The target is a DUF3558 domain-containing protein from Corynebacterium: MRTYTLAPLLAATLLAGCSSTTLIDAPSAPTNAPPSDASGQKAFVFESGTVPIGDFDPFALAPEDYFDPCNDITEDEFRRAGFTGEIKRSTDGEIDSPHGNSFCMFSEPGTFQSKGIANSDGNRSQAEQTRVMVDGIESNILPEIYVYRQEMPLVTTHPCIAQVDTMRGAIGTFFFSLDESYSFDDYCQIAVDLLEQLYLSGAHS

The binder is a nanobody, a single antibody domain, and its starting sequence is: QVQLQESGGGLVQAGGSLRLSCAASGNSAVLYVAGWYRQAPGKEREFVAAILFNGNTKYADSVKGRFTISRDNAKNTVYLQMNSLKPEDTAVYYCASLLFGYWGQGTQVTVSS

This is the structural model for those sequences.
Amino acid sequence: MRTYTLAPLLAATLLAGCSSTTLIDAPSAPTNAPPSDASGQKAFVFESGTVPIGDFDPFALAPEDYFDPCNDITEDEFRRAGFTGEIKRSTDGEIDSPHGNSFCMFSEPGTFQSKGIANSDGNRSQAEQTRVMVDGIESNILPEIYVYRQEMPLVTTHPCIAQVDTMRGAIGTFFFSLDESYSFDDYCQIAVDLLEQLYLSGAHS
Amino acid sequence: QVQLQESGGGLVQAGGSLRLSCAASGNSAVLYVAGWYRQAPGKEREFVAAILFNGNTKYADSVKGRFTISRDNAKNTVYLQMNSLKPEDTAVYYCASLLFGYWGQGTQVTVSS
Repeated sequence: MRTYTLAPLLAATLLAGCSSTTLIDAPSAPTNAPPSDASGQKAFVFESGTVPIGDFDPFALAPEDYFDPCNDITEDEFRRAGFTGEIKRSTDGEIDSPHGNSFCMFSEPGTFQSKGIANSDGNRSQAEQTRVMVDGIESNILPEIYVYRQEMPLVTTHPCIAQVDTMRGAIGTFFFSLDESYSFDDYCQIAVDLLEQLYLSGAHS
Repeated sequence: QVQLQESGGGLVQAGGSLRLSCAASGNSAVLYVAGWYRQAPGKEREFVAAILFNGNTKYADSVKGRFTISRDNAKNTVYLQMNSLKPEDTAVYYCASLLFGYWGQGTQVTVSS
């Protein structure tokens, strides 16, 4: 009878001895490669699942396949990414997800700031046609982010949106403040930082 | 689709009051961050008031103490109560969804002296 027991601690080693071995089935272990899917495509990685970054066709993607950020991102994942304060979810709307419109806002009592996140069926190409694109604000961490503002003539204060396309629709983050100490560039940088941190936080899961 | 419908404008004597309403359809989040702006003839559109999701409000200095913005979530409606009106308040008043980037069509307020 051979001593293929685990008793000799694996340290074992070495061991040692059997070339094809189930013994070597031990351990691949590793380092989790951060935020990608199995094919190496960049992805958000949440407890709820993986959301691969990439193009989507809003006319072909089924409503139930859209990512639902407000329900599928956990409170811990949100807080690690910098979404602080009380959450308010919108569930009333004619949208094409199993949970209705996935839009949520975070605010701290007594502040003039709002930050939030939504899914969208508008991709980069549609934003370039219908929104005011913001140049000069980029992400080294997630270069696929594009930044835009709403087209609101004569309004000098409005949200900046940082957005990325995924195989499950677009995900956009925003920051808005009525506090005049913030510049519009600050809105954009904060929106980008939120989206980057969602991407990076998932890597810890 | 989102629509913003303003009402309550009209002609009023100086010192009088009006209440403007802005009703949104389509999505309850449209007015979570909402504002009122106004444009007088020959002038640029200017900020009047805003209300945030947390209920906090902000006013232009020219209307502070006279105007009050409020929101009725059940009706998906934002209001502007305008008291102690002055001729310089004469303008087209616009409701805005600041978060979603929508304007209403505007309602005329005319304050006679």

Residues are numbered sequentially along each chain as shown. The site on the target combines a nonpolar surface, formed by Phe103, Met105, Phe112, Phe174, Phe176 and Leu178, with a more polar edge running from Lys88 to Asp96. The starting nanobody placed Tyr32 of CDR1 against Lys88, Phe103 and Met105. In CDR2, Leu52 met Phe112, Phe176 and Leu178, while Phe53 lay on Lys88, Met105 and Ser107. In CDR3, Leu98 met Met152 and Leu99 reached Phe103, Met105 and Phe174. Structures and outcomes alike were computed, not measured: each verdict reflects how favorably a structure prediction model judged the mutant's interface. Each mutant was compared with the incumbent, the best design so far, which at first was the starting design.

The first mutant carried two changes, alanine 50 to glutamate in CDR2 and leucine 98 to phenylalanine in CDR3. Together they were predicted to be very harmful, and the incumbent stayed. Ala50 had rested on the target's Leu178, and Leu98 on its Met152. The mutant's placement was too uncertain for new contacts to be read. A charged glutamate facing nonpolar Leu178 may have contributed, but the two effects cannot be separated.

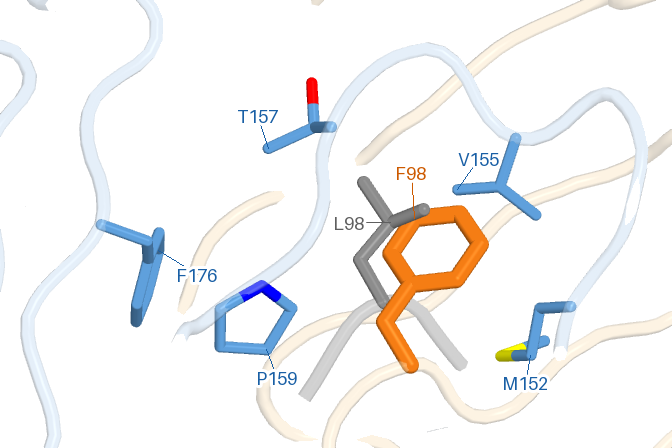
Leucine 98 to phenylalanine, with the old side chain in gray, the new one in orange and target residues including Met152 and Phe176 in blue. Here and below, any dashes link polar atoms that lie close in one sampled model; a bond that most other predictions lack is treated as absent in the text.

Next came serine 28 to phenylalanine and tyrosine 32 to phenylalanine, both in CDR1. The pair was predicted to be harmless, with no real gain, so the incumbent was kept. Ser28 gave up its hydrogen bond to the target's Asp92, and Phe28 lay on Lys88 instead. Phe32 kept Tyr32's contacts with Lys88, Phe103 and Met105 and added Arg89. Retaining an aromatic ring at position 32 probably preserved that part of the interface.

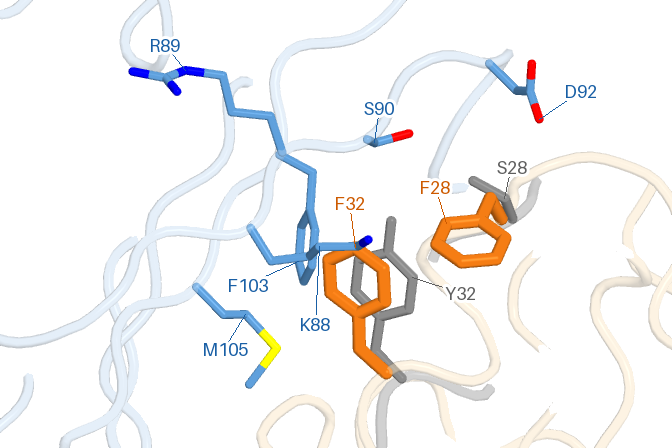
Tyrosine 32 to phenylalanine and serine 28 to phenylalanine, near target residues Lys88, Asp92, Phe103 and Met105.

The following mutant combined asparagine 56 to threonine in CDR2 with leucine 98 to threonine in CDR3. This, too, was predicted to be harmless, and the incumbent remained. Thr56 preserved both the hydrogen bond to the backbone of the target's Thr111 and the contact with Phe112, while Thr98 still touched Met152. Threonine can offer both a methyl and a hydroxyl group, which may be why so little changed.

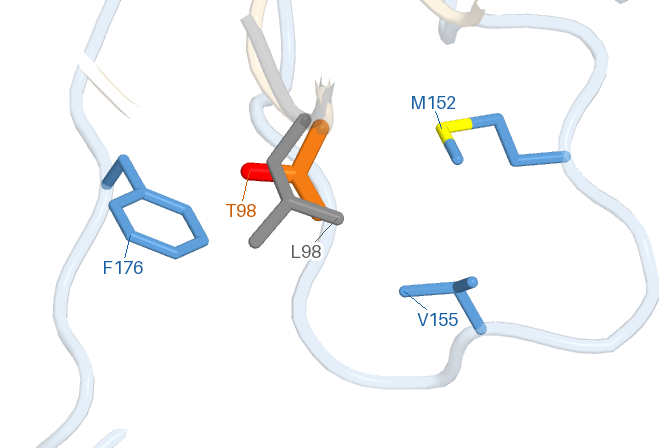
Leucine 98 to threonine, near target residues Met152, Val155 and Phe176.

Two CDR3 changes followed, serine 97 to glutamine and glycine 101 to proline. The mutant was predicted to be harmful and was not carried forward. Ser97 had only grazed the target's Met152, and Gln97 made no lasting contact. Pro101 actually settled more firmly on Gln150 and Met152 than glycine had, but Ala29 lost Phe103. Proline's rigidity may have disturbed the loop, though the contacts do not settle the matter.

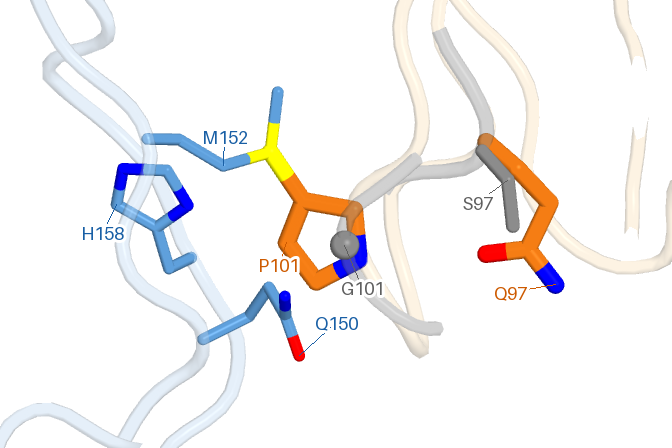
Glycine 101 to proline and serine 97 to glutamine, near target residues Gln150, Met152 and His158.

Phenylalanine 53 to tyrosine, in CDR2, was then paired with leucine 99 to methionine, in CDR3. The outcome was predicted to be harmless, leaving the incumbent in place. Tyr53 kept its neighbors and gained hydrogen bonds to the backbone of the target's Glu86, Met105 and Ser107. Met99 gave up Phe103, Met105 and a backbone hydrogen bond to Gln150, taking up Pro159 and Phe176 instead, while Asn54 lost its hydrogen bonds. The gains and losses may simply have offset one another.

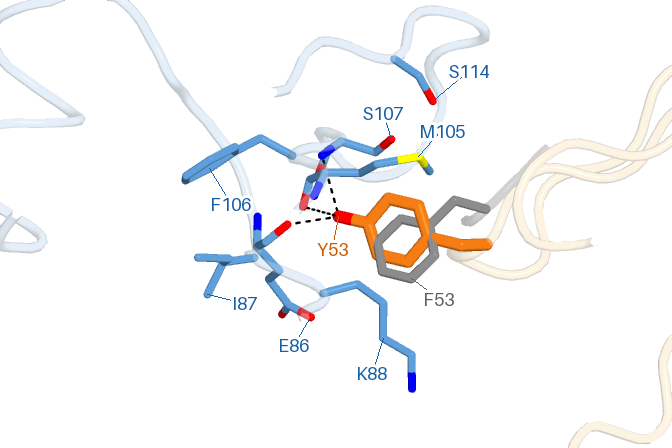
Phenylalanine 53 to tyrosine, near target residues Glu86, Lys88, Met105 and Ser107.

Another mutant joined tyrosine 32 to arginine in CDR1 with serine 97 to threonine in CDR3. It was predicted to be very harmful, and the incumbent stood. Tyr32 had covered the target's Lys88, Phe103 and Met105; the mutant had no reliable placement to compare. Arginine has no aromatic ring to lay on Phe103 and brings a positive charge toward Lys88, a likely but unproven cause.

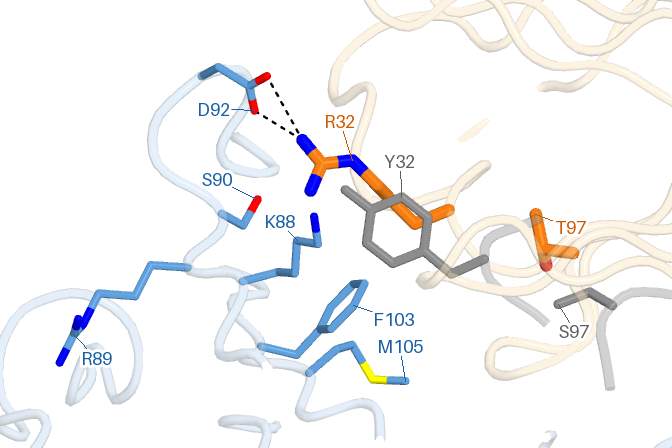
Tyrosine 32 to arginine and serine 97 to threonine, near target residues Lys88, Arg89, Phe103 and Met105.

Lysine 58 to arginine, in CDR2, was tried with leucine 98 to histidine, in CDR3. Again the prediction was very harmful, and nothing was carried forward. Lys58 had lain against the target's Leu178 and hydrogen-bonded to its backbone, while Leu98 had met Met152. With no trustworthy pose for the mutant, the cause stayed open, although arginine's preserved positive charge makes loss of charge at position 58 an unlikely one.

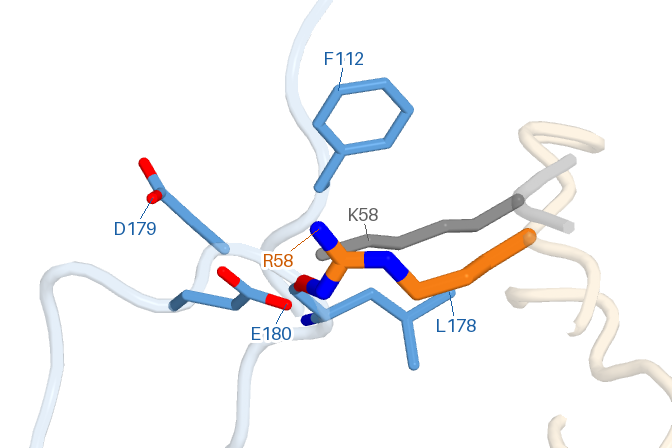
Lysine 58 to arginine, near target residues Phe112, Leu178 and Asp179.

The next pair was alanine 34 to valine in CDR1 and leucine 52 to tyrosine in CDR2. It was predicted to be very helpful and became the new incumbent. Position 34 had no lasting contact with the target before or after. Leu52 had met Phe112, Phe176 and Leu178; Tyr52 kept Phe112 and Leu178 and added a hydrogen bond to the backbone of Phe112. Tyrosine's mix of ring and hydroxyl plausibly suited this spot, though valine 34 was never tested apart from it.

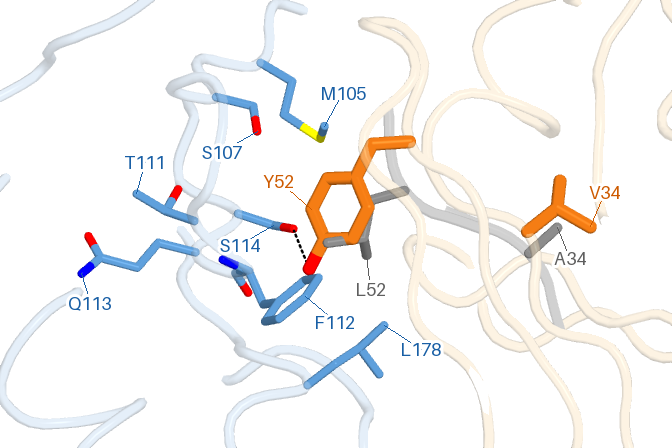
Leucine 52 to tyrosine and alanine 34 to valine, near target residues Phe112, Ser114 and Leu178.

Against this incumbent, glycine 101 to aspartate was combined with tyrosine 102 to methionine, both in CDR3. The result was predicted to be harmful, so the incumbent held. Gly101 had lightly touched the target's Gln150 and Met152; Asp101 only skimmed Glu151, Met152, Pro153 and Val155. Met102 lost Tyr102's slight contact with Met152. Bringing aspartate near Glu151, another negative charge, may have been unfavorable.

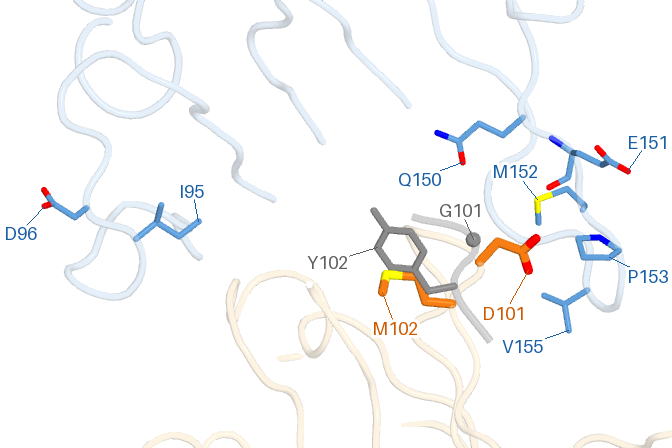
Glycine 101 to aspartate and tyrosine 102 to methionine, near target residues Gln150, Glu151, Met152 and Val155.

Threonine 57 to isoleucine, in CDR2, came with glycine 101 to lysine, in CDR3. This mutant was also predicted to be harmful, and the incumbent was retained. Residue 57 brushed the target's Phe112 in either form. Lys101 lost the light contacts with Gln150 and Met152 and sat close to Arg131. Repulsion between those two positive charges is a reasonable suspicion.

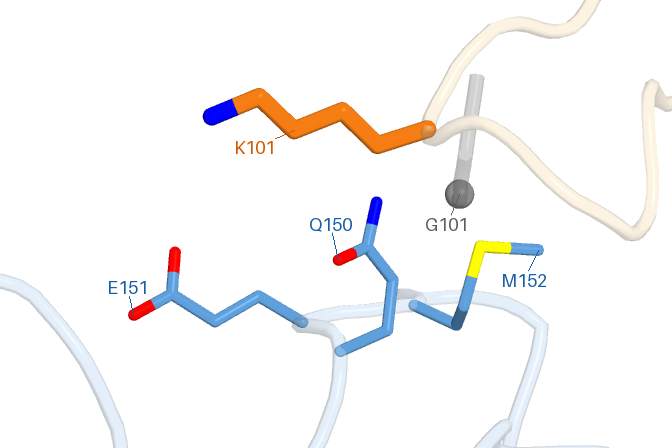
Glycine 101 to lysine, near target residues Gln150, Glu151 and Met152.

Two more CDR3 changes were alanine 96 to glutamate and leucine 98 to valine. They were predicted to be very harmful together, and the incumbent stayed. Ala96 had lightly touched the target's Met152, but Glu96 found no steady partner. Val98 kept Phe176 and lost Met152. A charged side chain beside nonpolar Met152 may have been costly, but the share owed to each change is unknown.

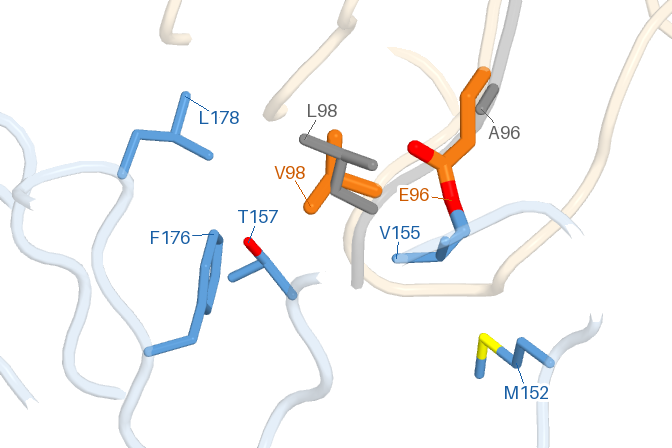
Leucine 98 to valine and alanine 96 to glutamate, near target residues Met152, Phe176 and Leu178.

In CDR2, asparagine 54 to histidine was joined by asparagine 56 to serine. The pair was predicted to be helpful and replaced the incumbent. His54 kept a hydrogen bond to the target's Ser107 and added contact with Pro109. Ser56 retained only the hydrogen bond to the backbone of Gly110, losing those to Glu108 and Thr111. Histidine's larger ring may have helped cover Pro109, yet with fewer hydrogen bonds overall, the contacts do not fully explain the gain.

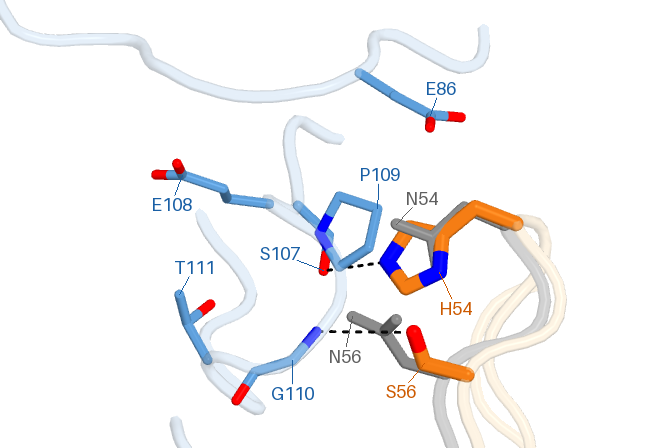
Asparagine 54 to histidine and asparagine 56 to serine, near target residues Ser107, Glu108, Pro109 and Gly110.

Serine 28 to aspartate and alanine 29 to serine, neighbors in CDR1, were then introduced. Their combined effect was predicted to be harmless, and the incumbent was unchanged. Neither original residue had a steady contact. Asp28 formed hydrogen bonds with the target's Ser90 and Thr91, and Ser29 touched Phe103. Aspartate's polarity suited these partners, but the added contacts brought no predicted advantage here.

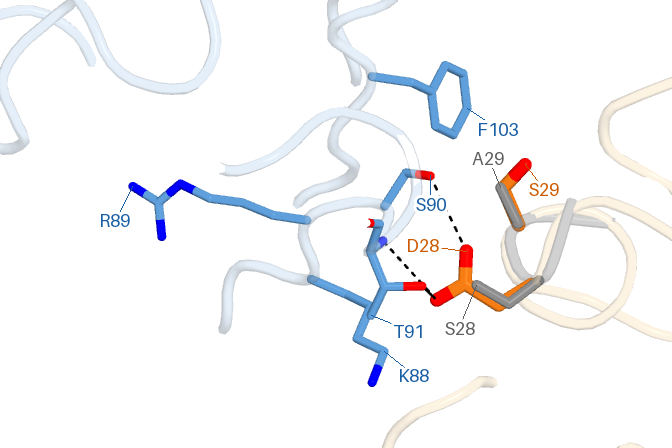
Serine 28 to aspartate and alanine 29 to serine, near target residues Ser90, Thr91 and Phe103.

Alanine 29 to serine appeared again, now with phenylalanine 100 to leucine in CDR3. The mutant was predicted to be harmless, and the incumbent remained. Ser29 again touched the target's Phe103, whereas Leu100 lost Phe100's contact with Phe103 and its backbone hydrogen bond to Gln150, merely grazing the latter. Serine's new contact may have partly made up for the lost aromatic one.

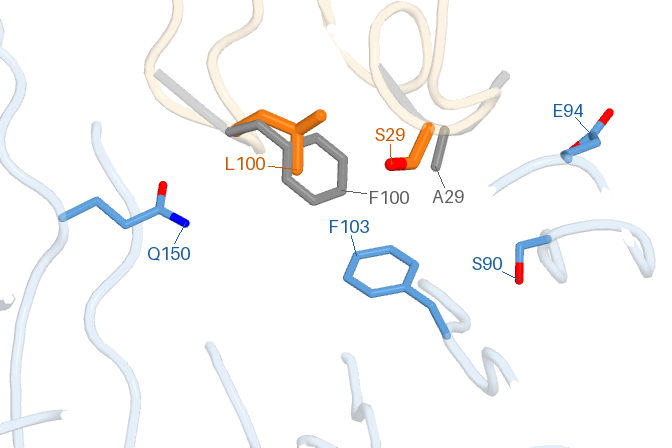
Phenylalanine 100 to leucine and alanine 29 to serine, near target residues Phe103 and Gln150.

Tyrosine 32 to glutamate, in CDR1, was paired with leucine 98 to serine, in CDR3. Together they were predicted to be very harmful, so the incumbent was kept. Tyr32 had covered Lys88, Phe103 and Met105 and hydrogen-bonded to the backbone of the target's Arg89 and Ser90; Leu98 had met Met152, Phe176 and Leu178. No dependable pose emerged. Loss of the ring at position 32 is a likely contributor, since glutamate's charge should not repel Lys88.

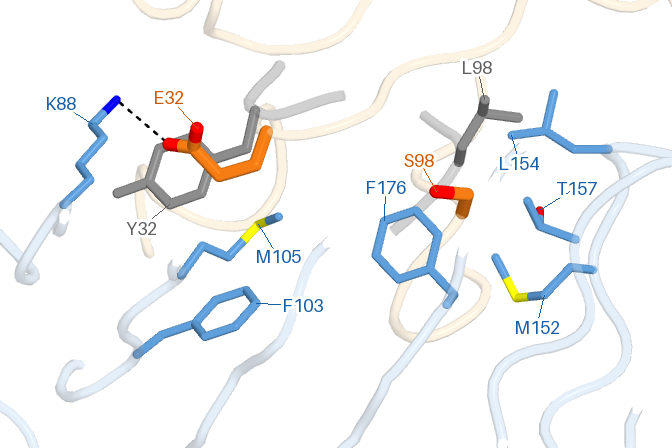
Tyrosine 32 to glutamate and leucine 98 to serine, near target residues Lys88, Phe103, Met105 and Met152.

Serine 28 to aspartate returned, this time with glycine 55 to aspartate in CDR2. The mutant was predicted to be helpful and became the incumbent. Asp28 hydrogen-bonded to the target's Ser90 and Thr91, and its backbone to Asp92, despite the nearby like charge of Asp92. Residue 55 had no steady contact in either form. Asp28's polar contacts may have helped, but it had brought no gain beside serine 29, so the source of the improvement is unresolved.

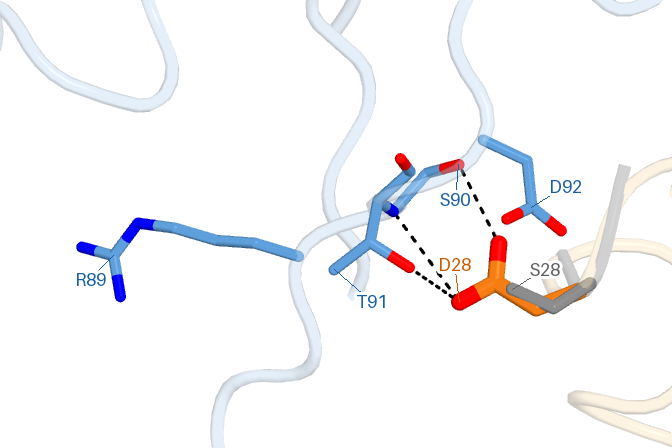
Serine 28 to aspartate, near target residues Arg89, Ser90, Thr91 and Asp92.

That last mutant was the best overall, predicted to bind far better than the starting design. It carried aspartate 28, valine 34, tyrosine 52, histidine 54, aspartate 55 and serine 56: QVQLQESGGGLVQAGGSLRLSCAASGNDAVLYVVGWYRQAPGKEREFVAAIYFHDSTKYADSVKGRFTISRDNAKNTVYLQMNSLKPEDTAVYYCASLLFGYWGQGTQVTVSS

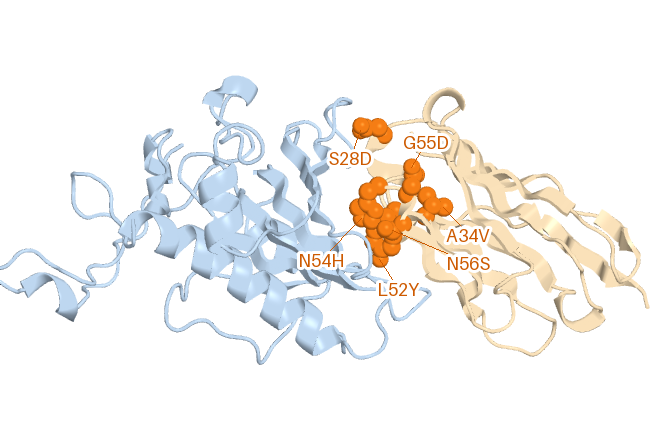
The whole final complex, with the target in pale blue, the nanobody in pale orange and the side chains that differ from the start as orange spheres.

For this target, the predictions favor a nanobody that covers the nonpolar surface and makes polar contacts at its edge. Position 32 appears to need an aromatic side chain: phenylalanine was harmless, while mutants with arginine or glutamate there fared very badly, though each carried a second change. Tyrosine at 52 is favored for joining ring contacts with Phe112 and Leu178 to a hydrogen bond, and histidine at 54 for reaching Ser107 and Pro109, but both arrived with companions. Position 53 accepts phenylalanine or tyrosine against Lys88, Met105 and Ser107.

In CDR3, nonpolar residues at 98, 99 and 100 meet Phe103, Phe174, Phe176 and Leu178 in the final model. Leucine is the safest choice at 98: threonine was tolerated once, but the mutants with phenylalanine, histidine, valine or serine all did very badly alongside other changes. Glycine is best kept at 101, where proline, aspartate and lysine all appeared in harmful pairs. Aspartate at 28 can engage Ser90 and Thr91, with a benefit that may depend on its companions. The predictions also advise caution with charge facing nonpolar residues, as with glutamate at 50 or 96, and with like charges brought together, as with lysine 101 near Arg131.